Mutating a minibinder against CsrA

The target is the bacterial translational regulator CsrA.

Target sequence: MLILTRKRNESIIINDNIEITVVDVQGEQVRIGINAPKSVSVYRKEIYLEIQAENKKAAEVKSIDLKDILK

Starting binder sequence: MSLEEAVERVARRLMEEEGEVSERKVRAMLRLYRFLEAAGVAYGPFERHFREAVEDDSDFEAYQILRLFARDAGEKTGSSRFVEELIRLLDQ

Computed backbone of the complex, before any changes:
Amino acid sequence: MLILTRKRNESIIINDNIEITVVDVQGEQVRIGINAPKSVSVYRKEIYLEIQAENKKAAEVKSIDLKDILK
Amino acid sequence: MSLEEAVERVARRLMEEEGEVSERKVRAMLRLYRFLEAAGVAYGPFERHFREAVEDDSDFEAYQILRLFARDAGEKTGSSRFVEELIRLLDQ
């Protein structure tokens, strides 16, 4: 696991195209700015884990009629 | 505001930040939403998180939430190709 120390307004670069900046540090809260292309997925971890924990079982929920979607 | 109206607003505002609104991309984002609604996979959590992002005026985050939930629904319903083609257009 890589661990880096950054001060306020300092950044890290990931994969040459993702920049993560410590925008502010206020007590127990850190404001993180993320500059990345739209094609790079960025989520709050809680939202990502909520999908993984979703108990809806669906190898195939139903046949989706794409005509209704294309209207 | 309906959720569909919120999705359209997010699409237009996000593209205005990119310089120009593409009606093709607006329709693609609406189709992505309509697919997710029809699939019904994790729709409650999607709606909750999406509305929170819209309330915070975070159009980028709102799109990321829609993208994440639609991908999941696509995989679970065997419709990944349809979903990924829409995302590819939107991510251009």
């Amino acid at each position: 696991m890589l661990i880096l120390t950054r001060k306020r307004n300092e950044s890290i670069i990931i994969n040459d195209n993702i920049e993560i900046t410590v925008v502010d540090v206020q007590g127990e809260q850190v404001r993180i700015g993320i500059n990345a292309p739209k094609s790079v997925s960025v989520y709050r971890k809680e939202i990502y884990l909520e999908i993984q924990a979703e108990n809806k079982k669906a190898a195939e929920v139903k046949s989706i009629d794409l005509k209704d979607i294309l209207k | 505001m309906s959720l569909e109206e919120a999705v359209e607003r997010v699409a237009r505002r996000l593209m205005e930040e990119e310089g120009e609104v593409s009606e093709r991309k607006v329709r693609a984002m609406l189709r992505l939403y309509r697919f997710l609604e029809a699939a019904g996979v994790a729709y409650g959590p999607f709606e909750r998180h999406f509305r929170e992002a819209v309330e915070d005026d975070s159009d980028f985050e709102a799109y990321q939430i829609l993208r994440l939930f639609a991908r999941d629904a696509g995989e679970k319903t065997g419709s990944s190709r349809f979903v990924e083609e829409l995302i590819r257009l939107l991510d251009q």

All structures and binding effects described here are computed, and none has been measured experimentally.

1. The starting design is our first incumbent. Its Gln64, in helix 4, hydrogen-bonds to the backbone of target Lys38, Val40 and Val42 and rests against Tyr43. Does Q64E improve binding? Prediction: No, it makes binding far worse. The variant has no reliable placement on the target. Glutamate keeps glutamine's shape but cannot donate hydrogen bonds, and its charge probably sits badly beside backbone carbonyls.

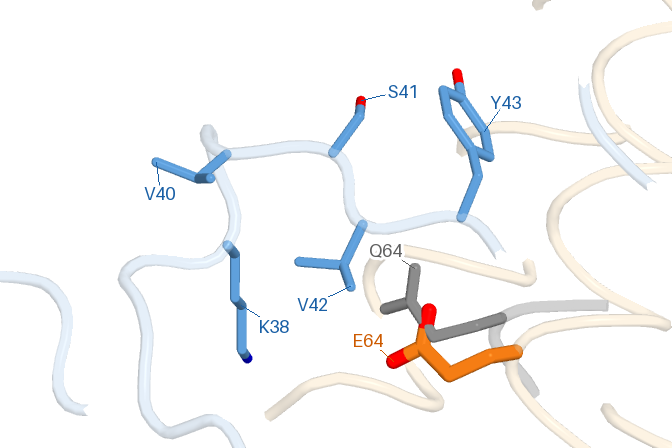
Q64E, with the old side chain gray, the new one orange, and target Lys38, Val40, Ser41, Val42 and Tyr43 blue. Dashes in these pictures mark polar contacts in a single prediction; the discussion ignores those that don't recur across predictions.

2. Binder Glu61, also in helix 4, forms a salt bridge with target Arg44. Would you say E61R raises binding? Prediction: It doesn't; it lowers it. No dependable complex emerges, plausibly because an attractive pair becomes two repelling positive charges.

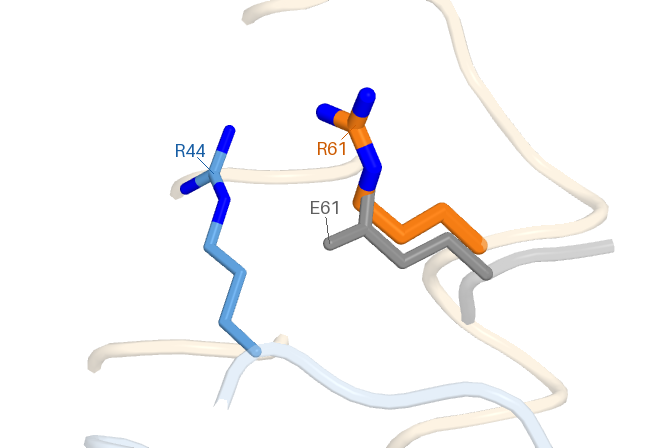
E61R beside target Arg44.

3. Binder Arg67, in helix 4, lies against target Ser39 and hydrogen-bonds to its backbone and to Ser41. Does R67Q sacrifice binding strength? Prediction: Yes, a great deal. The binder's position becomes uncertain. Glutamine can donate hydrogen bonds, but likely lacks the reach to serve both serines.

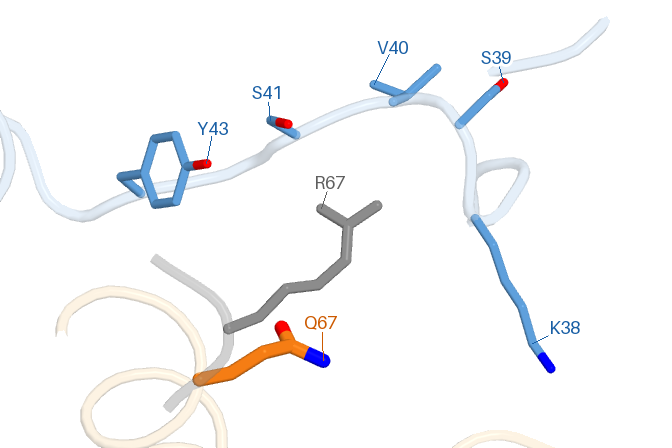
R67Q near target Ser39, Val40 and Ser41.

4. Return to binder Gln64 and its bonds to the target backbone. How would you rate Q64M: helps, hurts, or neutral? Prediction: It hurts. Again there is no convincing bound arrangement. Methionine cannot replace the amide's hydrogen bonds, though being uncharged may explain why it costs less than glutamate.

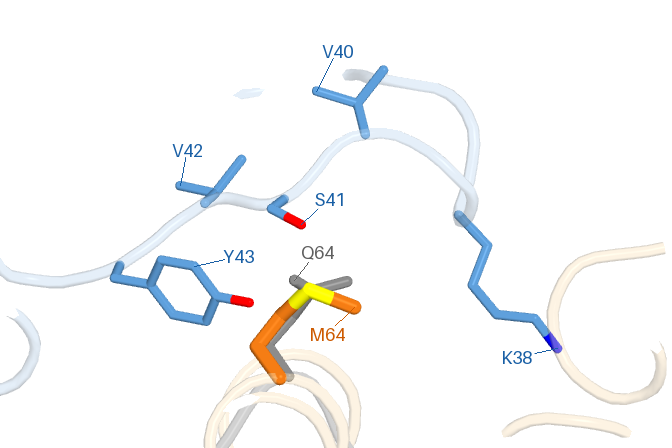
Q64M among target Lys38, Val40, Val42 and Tyr43.

5. Binder His49, in helix 3, touches target Ile47 and hydrogen-bonds to Glu50, while binder Tyr63, in helix 4, contacts target Lys38. Is H49R with Y63M likely to strengthen binding? Prediction: No, it probably weakens it greatly. The new contacts cannot be trusted. Trading two rigid rings for flexible chains may loosen the fit, but neither mutation can be blamed alone.

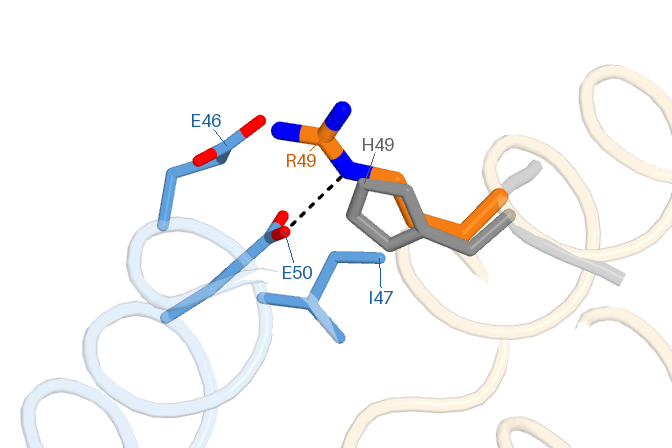
H49R with target Glu46, Ile47 and Glu50.

6. Binder Pro45, in helix 3, meets target Glu50, and binder Arg67 holds target Ser39 and Ser41. Does P45N with R67D improve binding? Prediction: No, it makes binding far worse. The variant finds no clear seat. Short, negative aspartate presumably cannot do arginine's job, in keeping with R67Q, although the share due to P45N is unknown.

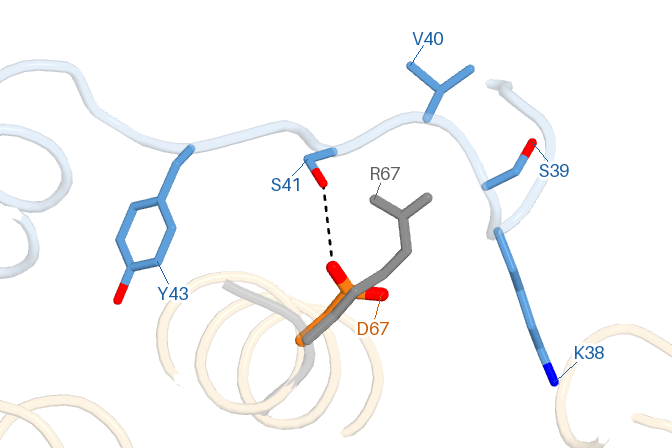
R67D near target Ser39, Val40 and Ser41.

7. Binder Gly78 lies in a loop, without lasting contact with the target. Would you say G78V raises binding? Prediction: It doesn't; it lowers it. The complex becomes uncertain, and contacts offer no explanation. Perhaps the loop needs backbone angles that glycine allows and branched valine resists.

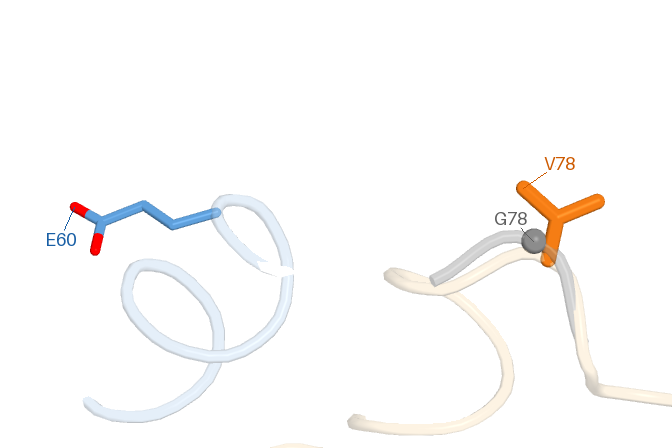
G78V shown with target Glu60.

8. Binder Phe60, in helix 4, leans on target Lys38. Does F60N sacrifice binding strength? Prediction: Yes, severely, so the starting design is still the incumbent. The variant cannot be placed with confidence. Small, polar asparagine is probably a poor substitute for a ring covering the lysine's hydrocarbon stem.

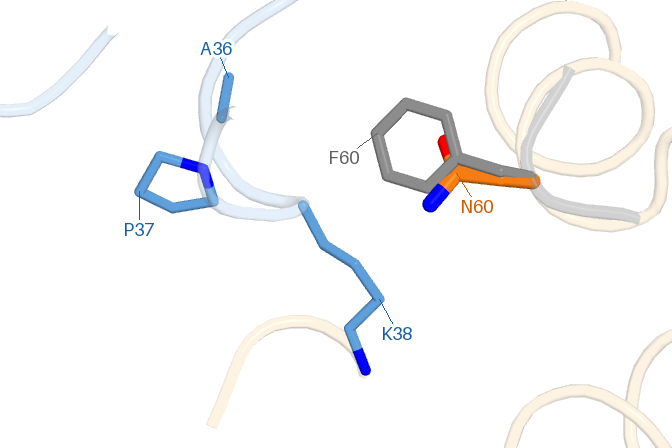
F60N, overlaid on the earlier design's pose, with target Ala36, Pro37 and Lys38.

9. Binder Leu90, in helix 5, hydrogen-bonds through its backbone to target Lys38. How would you rate L90V: helps, hurts, or neutral? Prediction: It helps, and this variant becomes the incumbent. Val90 keeps the bond and also nestles against Lys38, suggesting that the shorter side chain permits a closer fit.

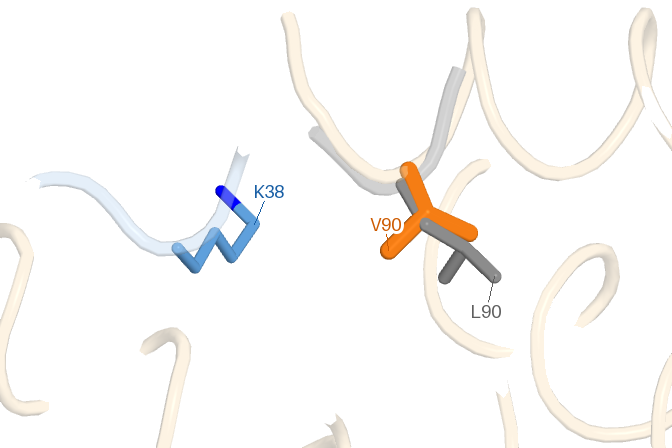
L90V beside target Lys38.

10. Binder Glu52, in helix 3, has no consistent partner on the target. Is E52R likely to strengthen binding? Prediction: Yes, likely, and it is carried forward. Arg52 sits near target Arg44, a pairing of like charges that does not explain the gain. The benefit may be indirect: binder Ile65 now touches target Ile47, and binder Arg67 bonds to the backbone of target Val40.

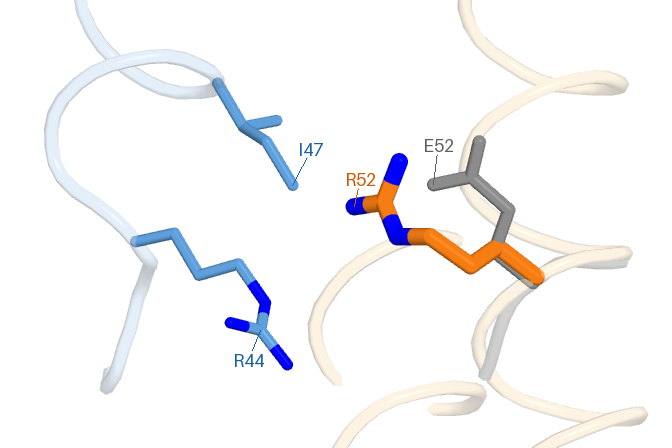
E52R with target Arg44 and Ile47.

11. In this incumbent, Gln64 still bonds to the backbone of target Lys38, Val40 and Val42 and touches Tyr43. Does Q64E improve binding here? Prediction: No, it makes binding far worse, and Gln64 stays. Reliable placement is lost again, so gains elsewhere apparently cannot offset the missing hydrogen-bond donor.

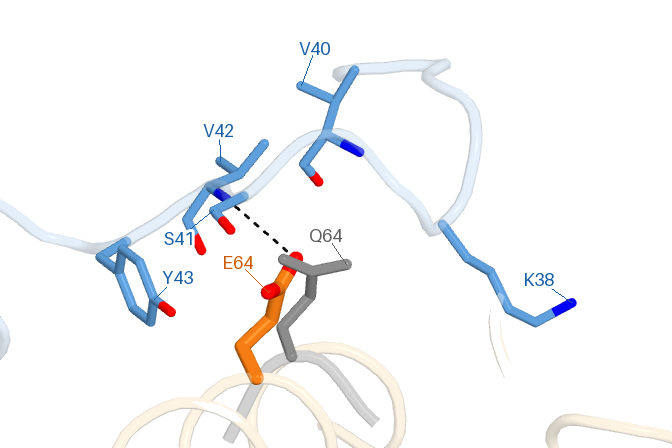
Q64E among target Lys38, Val40, Val42 and Tyr43.

12. Binder Asp72, in helix 4, rests on target Ile51. Would you say D72N raises binding? Prediction: It does, giving a new incumbent. Asn72 keeps that contact and hydrogen-bonds to target Asn55, while binder Ala42 and Pro45 reach target Glu54. Meanwhile binder Gln64 leaves target Tyr43, and binder Arg67 loses bonds to the backbone of target Lys38 and Val40. A neutral amide probably suits the nonpolar isoleucine better than a charge does.

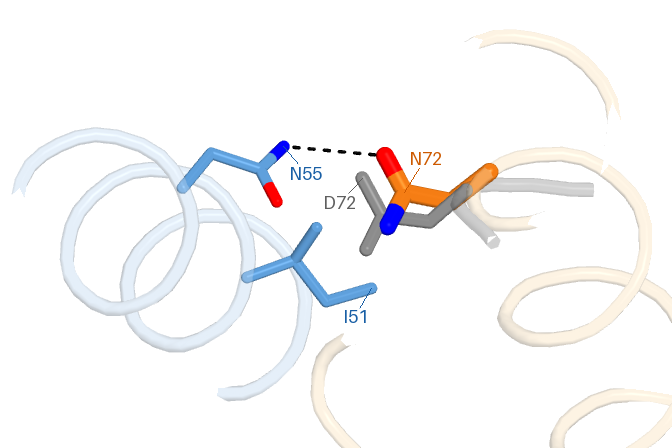
D72N with target Ile51 and Asn55.

13. Binder His49 still touches target Ile47 and bonds to Glu50. Does H49I sacrifice binding strength? Prediction: No, strength is roughly preserved, though the incumbent keeps histidine. Ile49 only lies against Glu50. Among other shifts, binder Asp56 gains a salt bridge to target Arg44, while binder Ala42 and Pro45 lose target Glu54 and Glu50, respectively. The gains and losses may cancel.

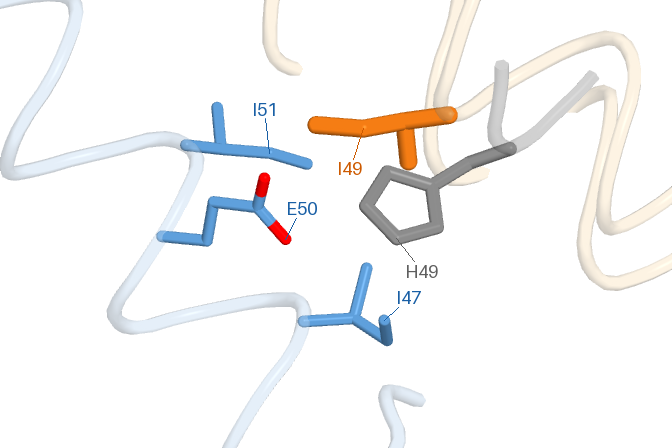
H49I with target Ile47, Glu50 and Ile51.

14. Binder Pro45 contacts target Glu50 and Glu54, and binder Lys76, in helix 4, contacts target Asn55. How would you rate P45L with K76Q: helps, hurts, or neutral? Prediction: The pair helps, and both mutations join the incumbent. Their partners are unchanged, so contacts do not explain why. Leucine may steady helix 3, or glutamine may suit Asn55, but the effects cannot be separated.

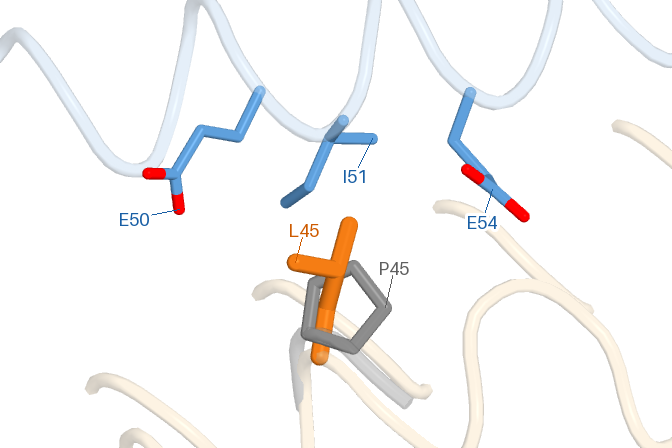
P45L with target Glu50, Ile51 and Glu54.

15. Binder Leu14, in helix 1, touches target Lys38, and binder Phe60 now covers target Ala36, Pro37, Lys38 and Val42. Is L14R with F60L likely to strengthen binding? Prediction: No, it probably weakens it greatly, and the incumbent stands. Neither new residue holds on to the target. Despite some new contacts elsewhere, binder Glu18, Tyr63 and Gln64 also lose contacts with Lys38. An added positive charge and a missing ring may together disrupt the lysine's surroundings.

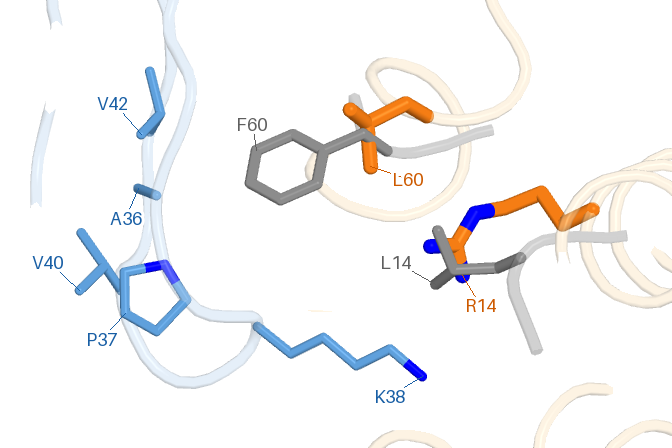
F60L and L14R with target Ala36, Pro37, Lys38, Val40 and Val42.

16. Binder Ala42, in a loop, grazes target Glu54, while binder Ser80, in helix 5, has no regular target contact. Does A42G with S80P improve binding? Prediction: No, it makes binding worse, and neither is kept. Local contacts hardly change, but binder Glu18 loses its packing and salt bridge with target Lys38, which binder Met15 now touches. Glycine and proline both alter backbone flexibility, so either might shift the helices.

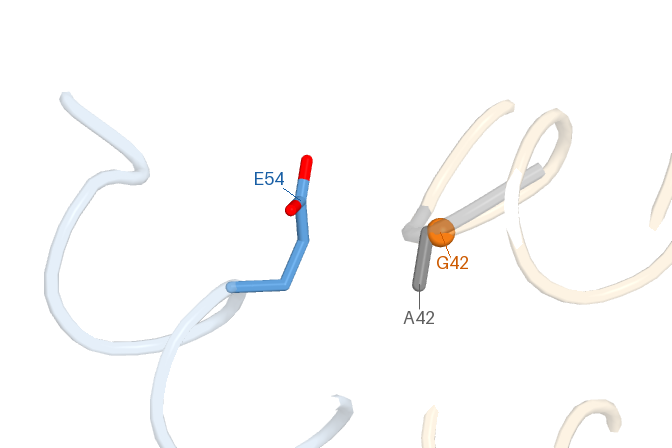
A42G beside target Glu54, with the old binder overlaid on the new pose.

The best design is variant 14, which carries P45L, E52R, D72N, K76Q and L90V and is predicted to bind far better than the start.

Final binder sequence: MSLEEAVERVARRLMEEEGEVSERKVRAMLRLYRFLEAAGVAYGLFERHFRRAVEDDSDFEAYQILRLFARNAGEQTGSSRFVEELIRLVDQ

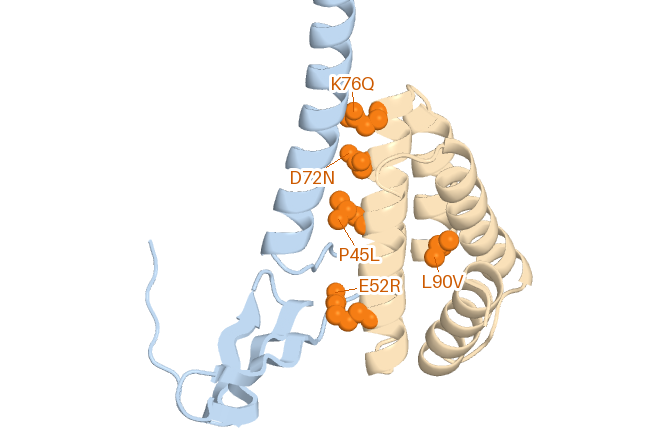
The final complex, with the target pale blue, the binder pale orange and side chains that differ from the start as orange spheres.

The predictions favor a binder that grips the target loop from Ala36 to Arg44, chiefly through helix 4. That means a hydrogen-bond-donating glutamine at binder position 64, a long arginine at 67, an aromatic ring at 60 and a negative charge at 61. Binder Leu14, Glu18, Tyr63 and a compact Val90 complete the setting for target Lys38.

Along the target helix from Ile47 to Asn55, the favored design retains nonpolar Leu68 and Phe69 and has a neutral amide at 72. Binder Leu45 and Gln76 are favored as a pair, Arg52 is favored for unclear reasons, and position 49 accepts histidine or isoleucine. The predictions argue against an acidic or nonpolar replacement at 64, shorter side chains at 60 or 67, charge reversal at 61, and assuming that a residue without target contacts, such as binder Gly78, is free to change.